# Redesigning an antibody against a bacterial SH3 domain-containing protein

The starting design is an antibody Fv that rests loops from both chains on an SH3 domain-containing protein from Alphaproteobacteria. Nothing here has been assayed: all structures and effects on binding are a model's predictions.

The target sequence: MRYRVIEGWTATYPTAIAVRRGDPVTLDGRRDDWEGHLWVWAQARDGCEGWIPDDCVADGQATRDFDAMELTCGAGAILEGIEQTHGWVLCRASDGRSGWVPSNTLVALSD

The starting design: VH: QVQLQESGPGLVKPSQTLSLTCSFSGFSLDTRGVILGWIRQPSGKGLEWLAYIAAFDYKYYNPSLKSRLTISKDTSKNQVSLKITSVTAADTAVYFCARGYRGYLDYWGQGTLVTVSS VL: DIQMTQSTSSLSASVGDRVTITCRASQRIEDLLAWYQQKPGKAVKLLIYYASKLESGVPSRFSGSGSGTDYTLTISSLQQEDFATYFCQQGYSYPFTFGQGTKLEIK

Predicted starting complex, target first:
């Protein structure tokens, strides 16, 4: 699926938490409601912290691979959508960069 | 309404640590995507980004100054502090704090002048 | 670091003039550019974000345009209160960087 960016997004965090399925993950109880989707603040084994989807953790372990890196992009950019969850789309830009972009900044292009 | 106010020492001697405080109101720093940043402007020169702090103690430092900077917050007082160690005359500037979201700074303080002099 | 260049350091104009201030980035920044107004003794004010979006409460005589590496702030009919210094800032890559400023003075 391809998307057009209709409103720019600048990543808040230049680095991001990344986890692999089965990795230990610690939660401190902090939560974010993003357009009705629950995100939790998590710490990975290596000390990196960040927001992950609430279903990415169970019983102190990551339930799947997740890399929270956001993609900085301007209006009018065309992005390839790779995955969608919790109000965000994992996208690839034409310059090879990848990262999450809020769904509400995107419009789907018919192919 | 969103307000930010810097406070600082005015005058600091070389080699000392410069401490700045930004008091803010009208928003929460724990909101996803919101940052509070420090920017300085030496007299007659351009603006230089120093550091920011975001939700849950996430911090970013300008790499050129990273070894000398410490940013912290006190959410019970709605304050963010910046410390700059081993100051020299090159650190003389007006220091601003500002709130950011999505890559731009929508609210700024009025700035506080800090002079580094013997 | 992305360098932001405002080639004009000062500009003289009269009330009622159309004024254009330019800003160039050292690489493409995908329209992630902001314009600010600075007056002595006052808080810096955001005018334009994302190259062309007008911040709430900013008079409609201010507009932004440009793409790629070249961006422009325009004041369509200069008012007395518009004499100030204007900066651009890129929001594409950390650390965010600023233009040197263009001071707008009374002719």
């Amino acid at each position: 699926m391809r998307y057009r960016v209709i409103e720019g997004w600048t990543a808040t965090y230049p680095t991001a938490i990344a986890v692999r399925r089965g990795d230990p993950v610690t939660l401190d109880g902090r939560r974010d409601d993003w357009e009705g989707h629950l995100w939790v603040w998590a710490q990975a084994r290596d000390g990196c912290e960040g927001w992950i989807p609430d279903d990415c953790v169970a019983d102190g372990q990551a339930t799947r691979d997740f890399d929270a890196m956001e993609l900085t992009c301007g209006a009018g950019a065309i992005l390839e959508g790779i995955e969608q969850t919790h109000g965000w789309v994992l996208c690839r830009a034409s310059d090879g960069r990848s990262g999450w972009v809020p769904s509400n900044t995107l419009v789907a292009l018919s192919d | 309404q969103v307000q930010l106010q810097e406070s600082g020492p005015g005058l600091v001697k070389p080699s000392q640590t410069l401490s700045l405080t930004c008091s803010f109101s009208g928003f929460s720093l724990d909101t996803r995507g919101v940052i509070l940043g420090w920017i300085r402007q030496p007299s007659g020169k351009g603006l230089e980004w120093l550091a920011y702090i975001a939700a849950f103690d996430y911090k970013y430092y300008n790499p050129s100054l990273k070894s000398r900077l410490t940013i912290s917050k006190d959410t019970s007082k709605n304050q963010v502090s910046l410390k700059i160690t081993s100051v020299t005359a090159a650190d003389t500037a007006v220091y601003f704090c500002a709130r950011g979201y999505r890559g731009y700074l929508d609210y700024w303080g009025q700035g506080t002048l800090v002079t580094v002099s013997s | 670091d992305i360098q932001m260049t405002q080639s004009t350091s000062s500009l003289s104009a009269s009330v009622g003039d159309r004024v254009t201030i330019t800003c160039r980035a050292s690489q493409r920044i995908e329209d992630l550019l902001a314009w600010y107004q600075q007056k002595p003794g006052k808080a810096v004010k955001l005018l334009i974000y994302y190259a062309s979006k007008l911040e709430s409460g900013v008079p409609s005589r201010f507009s932004g345009s440009g793409s790629g590496t070249d961006y422009t702030l325009t004041i369509s009919s200069l008012q007395q209160e518009d004499f100030a210094t204007y900066f651009c800032q890129q929001g594409y890559s950390y650390p965010f960087t600023f233009g040197q400023g263009t001071k707008l003075e009374i002719k």

Numbering runs sequentially along each chain, without an antibody scheme. Heavy-chain Arg32 lies against the target's Trp39, Trp51 and Trp88 and forms a salt bridge with its Asp32, while heavy-chain Phe56 covers target Trp41 and Trp51. Both chains grip the target loop from Glu7 to Thr15, and the light chain also reaches target Gly74 and Arg97.

Each candidate is compared with the parent sequence, the best design so far.

## Heavy-chain p.Thr31Leu + p.Arg32Ile + light-chain p.Tyr50Val

What do aliphatic side chains do at these positions? Predicted affinity holds about level, and the parent sequence stays. Heavy-chain Leu31 reaches target Asp32, while Ile32 trades the salt bridge for a backbone hydrogen bond and target Trp88 for Trp34. Light-chain Val50 loses the tyrosine's hydrogen bond to target Gly8. Gains and losses may cancel.

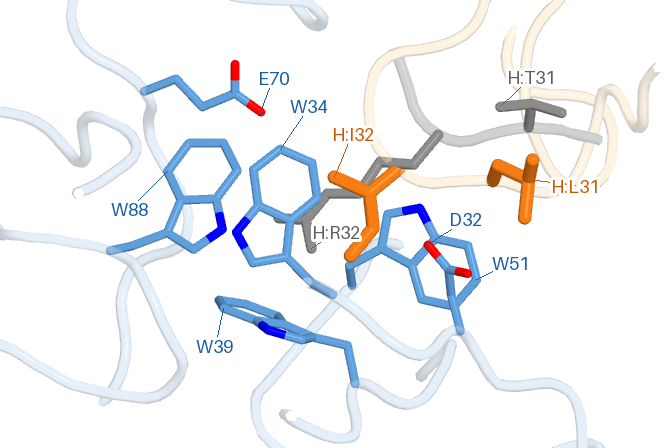
Heavy-chain p.Arg32Ile + p.Thr31Leu, with old side chains gray, new ones orange, and target residues including Asp32 and Trp34 blue. Throughout, dashed lines are the polar contacts of just the one model drawn; the text follows the consensus of the predictions, so the two can differ.

## Heavy-chain p.Arg32Pro + p.Phe56Tyr

How do proline and an extra hydroxyl fare beside the target's tryptophans? The candidate ranks worse. Both original residues lean on target Trp51, but their replacements cannot be placed reliably. Proline may distort CDR-H1, though the tyrosine could also be responsible.

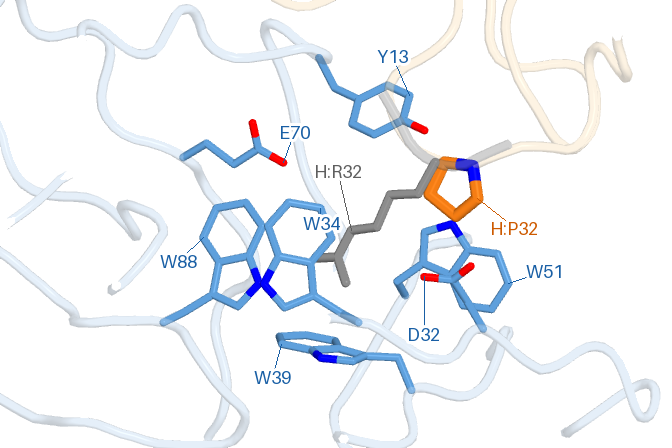
Heavy-chain p.Arg32Pro near target Asp32, Trp39 and Trp51.

## Heavy-chain p.Arg32Ile + p.Tyr60Asp

What if isoleucine comes with an aspartate in CDR-H2? Predicted affinity rises, and both changes are carried forward. Heavy-chain Ile32 keeps the arginine's tryptophan contacts, adds target Trp34 and replaces the salt bridge to target Asp32 with a backbone hydrogen bond. Heavy-chain Asp60 gives up the tyrosine's contact with target Pro14. A compact hydrophobic group plausibly suits the aromatic cluster, although neither change is tested alone.

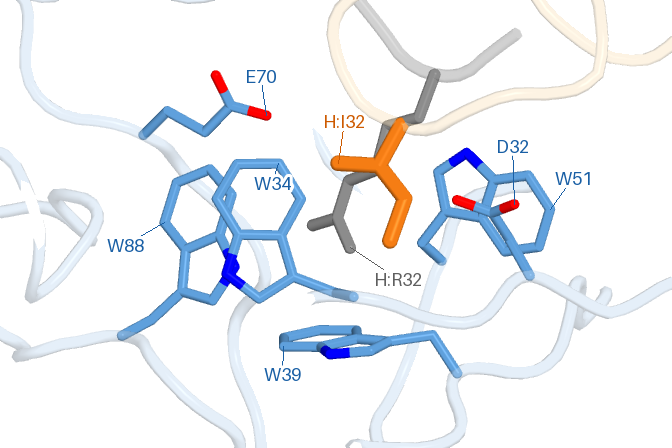
Heavy-chain p.Arg32Ile among target Trp34, Trp39, Trp51 and Trp88.

## Heavy-chain p.Ile32Arg + p.Leu105Phe

What happens when arginine returns alongside a CDR-H3 phenylalanine? The pair underperforms in silico. Heavy-chain Arg32 still meets the tryptophans but lacks the isoleucine's contacts with target Asp32, perhaps leaving its charge poorly compensated. Heavy-chain position 105 has no lasting target contact either way.

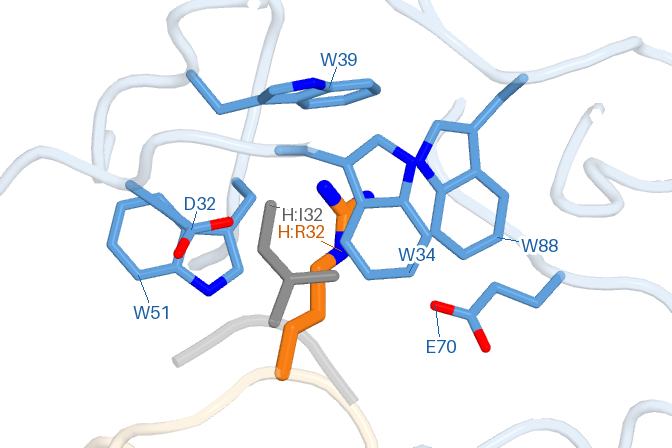
Heavy-chain p.Ile32Arg beside target Asp32, Trp34 and Trp39.

## Heavy-chain p.Asp30Leu + p.Ala54Thr + p.Ala55Ser

How do lightly engaged positions respond to altered polarity? Predicted affinity falls sharply, and no dependable binding pose emerges. In the parent sequence, heavy-chain Asp30 and Ala54 only graze the target, while Ala55 sits against target Trp51. Larger, polar replacements for the alanines may fit poorly beside aromatic rings.

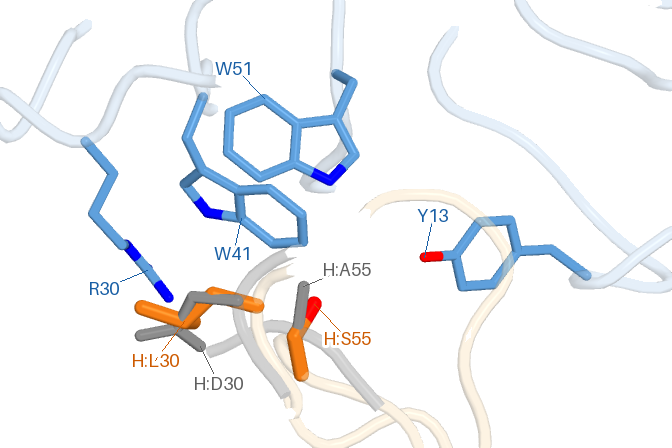
Heavy-chain p.Ala55Ser + p.Asp30Leu near target Arg30, Trp41 and Trp51.

## Heavy-chain p.Ala55Tyr + p.Tyr58Trp + light-chain p.Leu32Gln

What about bigger rings in CDR-H2 and an amide in CDR-L1? The calculation strongly disfavors them. Beforehand, heavy-chain Ala55 touches target Trp51, heavy-chain Tyr58 covers target Tyr13 and Pro14, and light-chain Leu32 rests on target Gly8 and Gly74. The new arrangement is too uncertain to read, so crowding is only a guess.

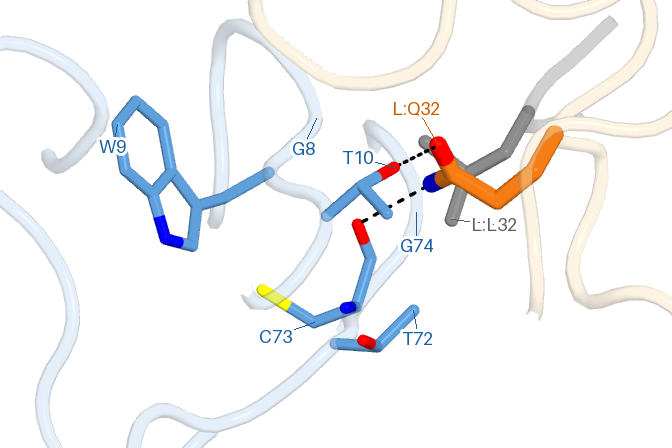
Light-chain p.Leu32Gln beside target Gly8, Cys73 and Gly74.

## Heavy-chain p.Thr31Leu + p.Gly33Ala

Does it matter what flanks heavy-chain Ile32? The modelled interface improves, and both changes join the parent sequence. The old threonine and glycine scarcely reach the target. Leucine now contacts target Asp32 and makes a backbone hydrogen bond to target Tyr13, while alanine meets target Trp9 and Trp34. Heavy-chain Tyr58 also gains a hydrogen bond to the backbone of target Thr15. Together, the changes probably seat CDR-H1 more snugly.

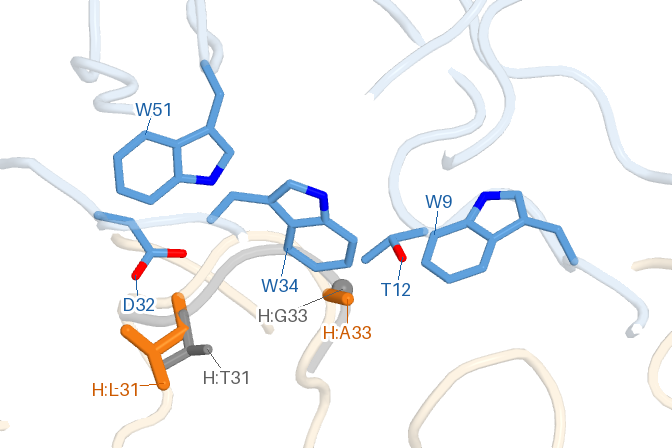
Heavy-chain p.Thr31Leu + p.Gly33Ala with target Trp9, Asp32 and Trp34.

## Heavy-chain p.Ile32Arg + p.Ala33Gly

How does heavy-chain Leu31 fare with the original arginine and glycine after it? This candidate ranks far worse. The salt bridge to target Asp32 returns, but glycine loses the packing against target Trp9 and Trp34, and the leucine loses its own contacts. The charge pair apparently cannot make up for a looser loop.

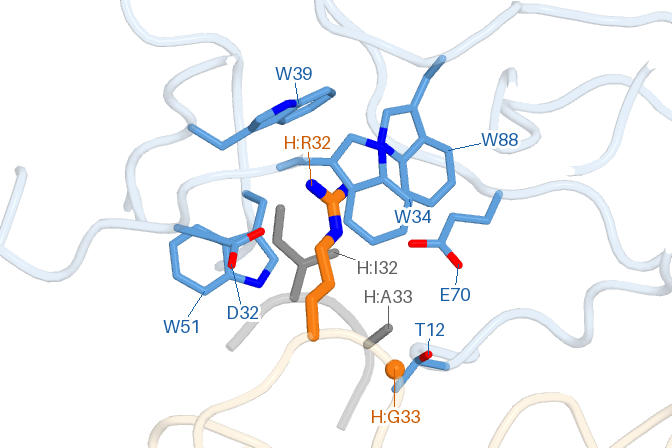
Heavy-chain p.Ile32Arg + p.Ala33Gly near target Thr12, Asp32 and Trp34.

## Heavy-chain p.Arg102Leu + light-chain p.Gly91His + p.Phe96Tyr

What comes of changing CDR-H3 and CDR-L3 together? Predicted affinity falls steeply, with no trustworthy pose. Leucine cannot reproduce the salt bridge from heavy-chain Arg102 to target Glu7. Light-chain Gly91 and Phe96 both meet target Thr10 in the parent sequence, where there may be little room for extra atoms.

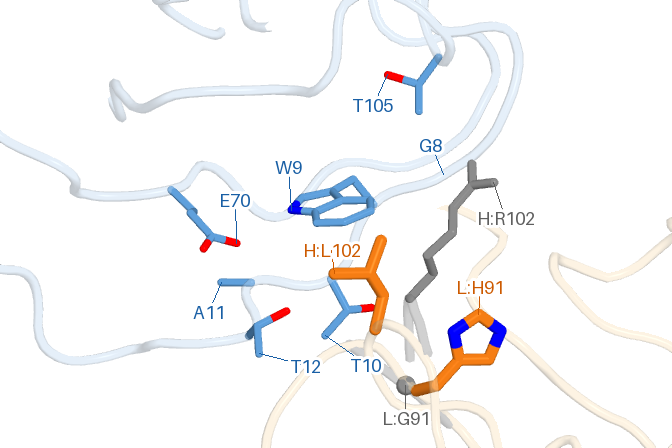
Heavy-chain p.Arg102Leu + light-chain p.Gly91His, laid onto the parent sequence's pose, near target Gly8, Trp9 and Thr10.

## Heavy-chain p.Asp57Gly + p.Asp60Val + p.Leu105Phe

What if CDR-H2 sheds its aspartates while CDR-H3 takes phenylalanine? The candidate outperforms the parent sequence in silico, and all three changes are kept. Heavy-chain Val60 reaches target Pro14, a suitably nonpolar partner that the aspartate misses. Heavy-chain Ala54 gains target Tyr13, though heavy-chain Ala33 loses target Trp34. Heavy-chain positions 57 and 105 form no lasting contacts before or after, so their contribution is unexplained.

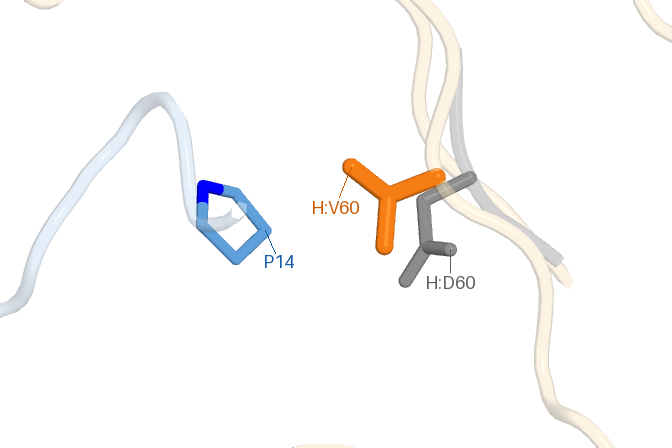
Heavy-chain p.Asp60Val beside target Pro14.

## Heavy-chain p.Phe56Leu + light-chain p.Glu30Asp

How do smaller residues of similar character perform? The modelled interface deteriorates markedly. Heavy-chain Leu56 keeps target Arg30 and Trp41 but exchanges Trp51 for Asp28. Light-chain Asp30 loses both the salt bridge to target Arg97 and the hydrogen bond to target Gly74. Reach seems to matter, and a new salt bridge from heavy-chain Asp30 to target Arg30 does not rescue the candidate.

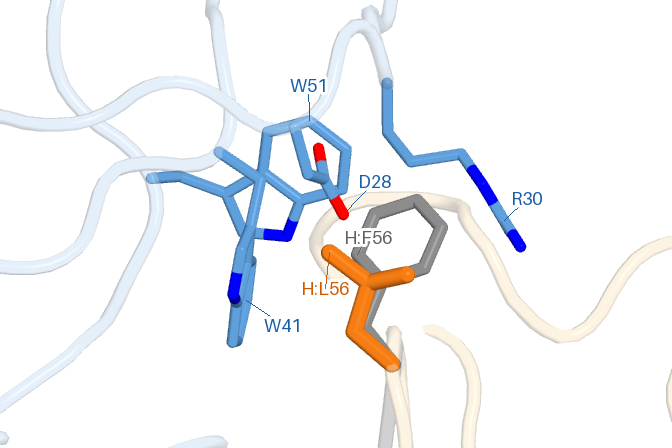
Heavy-chain p.Phe56Leu with target Asp28, Arg30, Trp41 and Trp51.

## Light-chain p.Glu30Thr + p.Tyr92Trp

And a neutral threonine paired with a larger ring? The ranking is essentially unchanged, so neither is adopted. Threonine touches target Gly74 and gives up the glutamate's polar bonds, but also removes a like charge near target Asp95. Tryptophan keeps target Thr72 and adds Cys73. These effects may balance, suggesting the salt bridge to target Arg97 is replaceable.

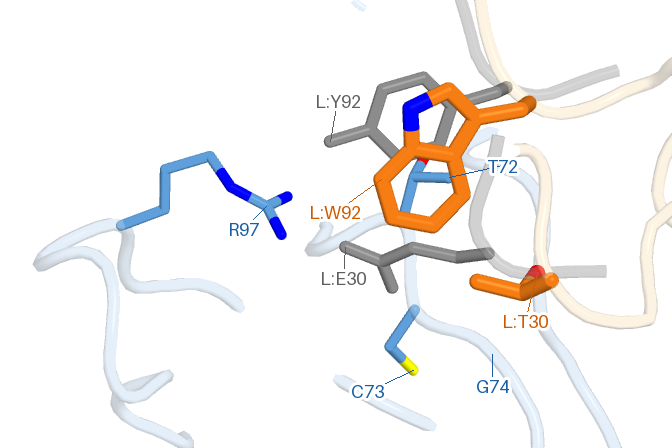
Light-chain p.Glu30Thr + p.Tyr92Trp with target Thr72, Cys73, Gly74 and Arg97.

## Heavy-chain p.Leu31Thr + p.Ile32Arg + p.Val60Tyr

What does restoring these starting residues do? Predicted affinity falls. Threonine loses the leucine's contact with target Asp32, and arginine, despite adding target Trp88, loses the backbone hydrogen bond without forming a salt bridge. Tyrosine touches target Pro14 as valine does, which points toward CDR-H1 as the cause.

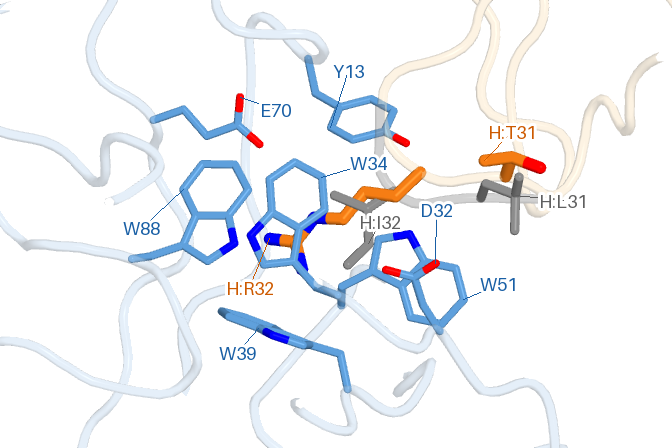
Heavy-chain p.Ile32Arg + p.Leu31Thr near target Asp32, Trp51 and Trp88.

## Heavy-chain p.Ala33Glu + p.Tyr58Ile + light-chain p.Tyr50Ile

How does the target's loop receive a glutamate and two isoleucines? The combination is heavily disfavored by the calculation, which cannot settle on a pose. Glutamate puts charge where alanine meets target Trp9, and the isoleucines lack the hydroxyls of the tyrosines that bond to the target backbone at Thr15 and Gly8. Any of these could contribute.

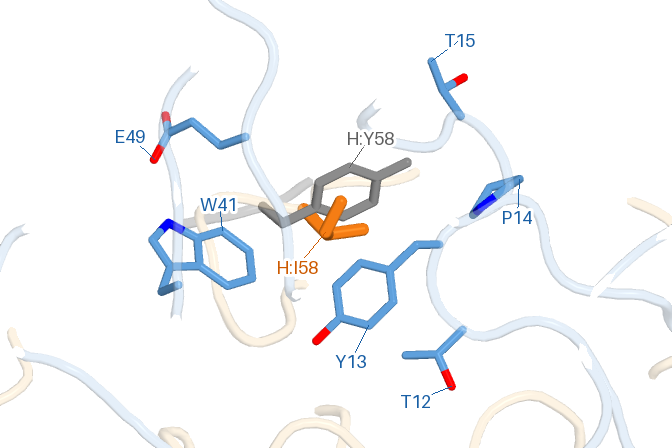
Heavy-chain p.Tyr58Ile, laid onto the parent sequence's pose, near target Tyr13, Pro14 and Thr15.

## Heavy-chain p.Leu31Thr + p.Ile32Arg

What if these CDR-H1 residues revert while heavy-chain Val60 stays? The candidate ranks worse. Again, the leucine's packing and the isoleucine's backbone hydrogen bond to target Asp32 disappear. This pair is therefore enough to lower predicted affinity, though each member's share is unknown.

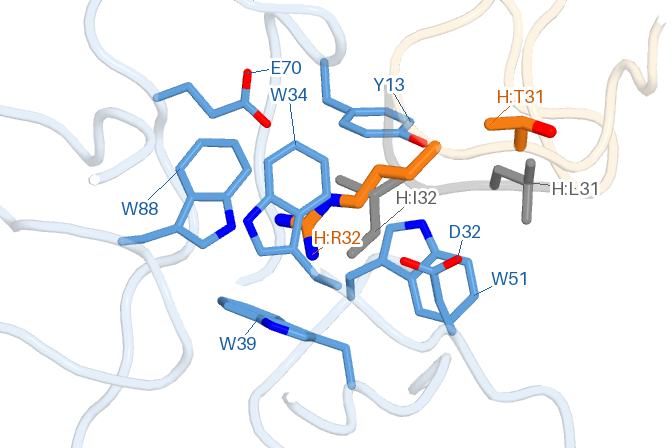
Heavy-chain p.Ile32Arg + p.Leu31Thr with target Tyr13, Asp32 and Trp34.

## Heavy-chain p.Phe56Trp + p.Tyr58Met + light-chain p.Leu32Phe

What follows from redistributing aromatic bulk? The candidate underperforms badly in silico, and its placement is unresolved. Methionine removes the ring lying on target Tyr13 and Pro14. Tryptophan may crowd the site by target Trp41 and Trp51, as may phenylalanine by target Gly8 and Gly74.

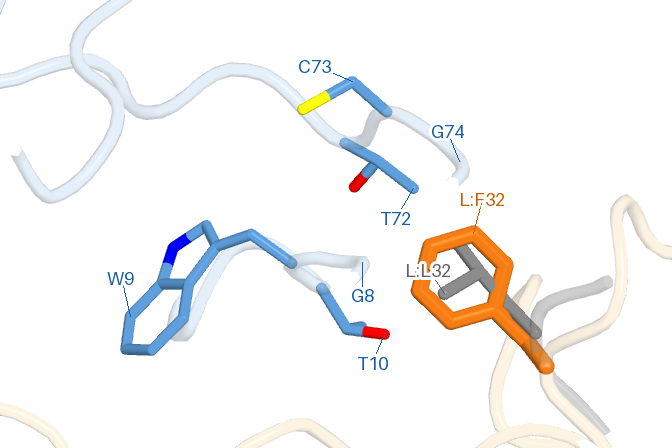
Light-chain p.Leu32Phe near target Gly8, Cys73 and Gly74.

## Heavy-chain p.Ile32Val + p.Tyr58Phe

What difference do one carbon and one hydroxyl make? The modelled interface deteriorates substantially. Valine keeps the backbone hydrogen bond to target Asp32 but no longer reaches target Trp39. Phenylalanine retains target Tyr13 and Pro14 and adds Trp41, yet loses the hydrogen bond to target Thr15. Either loss, or both, could explain the drop.

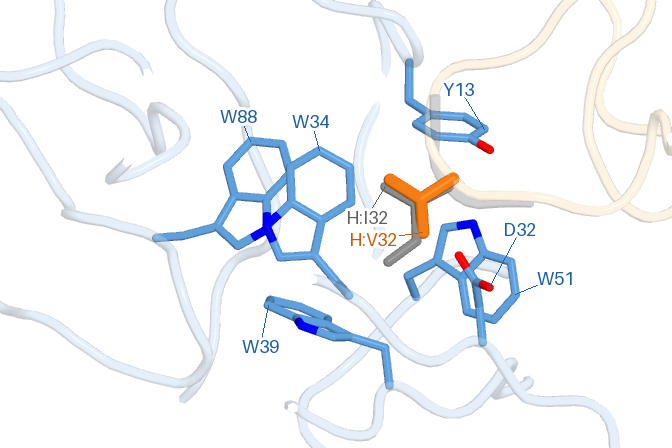
Heavy-chain p.Ile32Val among target Asp32, Trp34, Trp39 and Trp51.

## The resulting design

The best design carries heavy-chain p.Thr31Leu + p.Arg32Ile + p.Gly33Ala + p.Asp57Gly + p.Tyr60Val + p.Leu105Phe, with the light chain unchanged. It ranks far better than the start, and its interface is predicted with moderate confidence.

Its sequence: VH: QVQLQESGPGLVKPSQTLSLTCSFSGFSLDLIAVILGWIRQPSGKGLEWLAYIAAFGYKVYNPSLKSRLTISKDTSKNQVSLKITSVTAADTAVYFCARGYRGYFDYWGQGTLVTVSS VL: DIQMTQSTSSLSASVGDRVTITCRASQRIEDLLAWYQQKPGKAVKLLIYYASKLESGVPSRFSGSGSGTDYTLTISSLQQEDFATYFCQQGYSYPFTFGQGTKLEIK

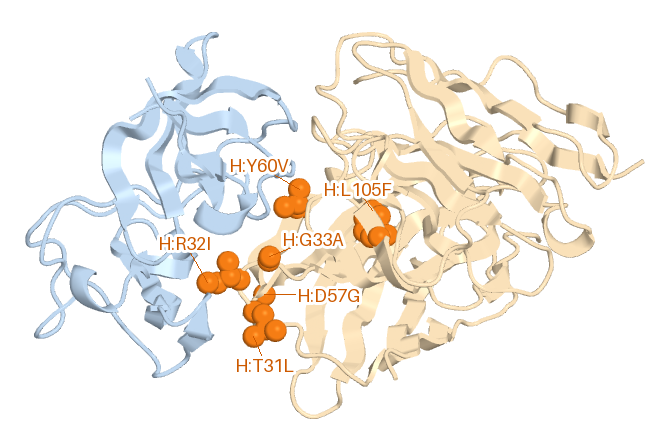
The whole final complex, with the target pale blue, the binder pale orange and side chains that differ from the start as orange spheres.

## What this target wants from a binder

The predictions favor a hydrophobic CDR-H1: heavy-chain Leu31 against target Asp32, Ile32 in the target's tryptophan cluster and Ala33 on target Trp9. In CDR-H2 they favor small residues at heavy-chain 54 and 55, phenylalanine at 56 over target Trp41 and Trp51, and tyrosine at 58, which both packs and hydrogen-bonds. Heavy-chain position 60 looks more permissive, with valine a reasonable partner for target Pro14.

Along the target's loop, the favored design keeps heavy-chain Arg102 paired with target Glu7, and hydrogen bonds from heavy-chain Tyr52 and light-chain Tyr50, Gly91 and Tyr94. Light-chain Leu32 covers target Gly8 and Gly74. At light-chain position 30, glutamate serves, as does threonine when accompanied by light-chain Trp92.

The calculation disfavors candidates that return arginine to heavy-chain position 32 or put proline or valine there, enlarge the interface alanines, or replace heavy-chain Phe56, Tyr58 or Arg102 or light-chain Leu32. Because these changes all come in combinations, the broad preference is firmer than any single rule: close nonpolar packing on the tryptophans, with the hydrogen bonds to the target's loop preserved.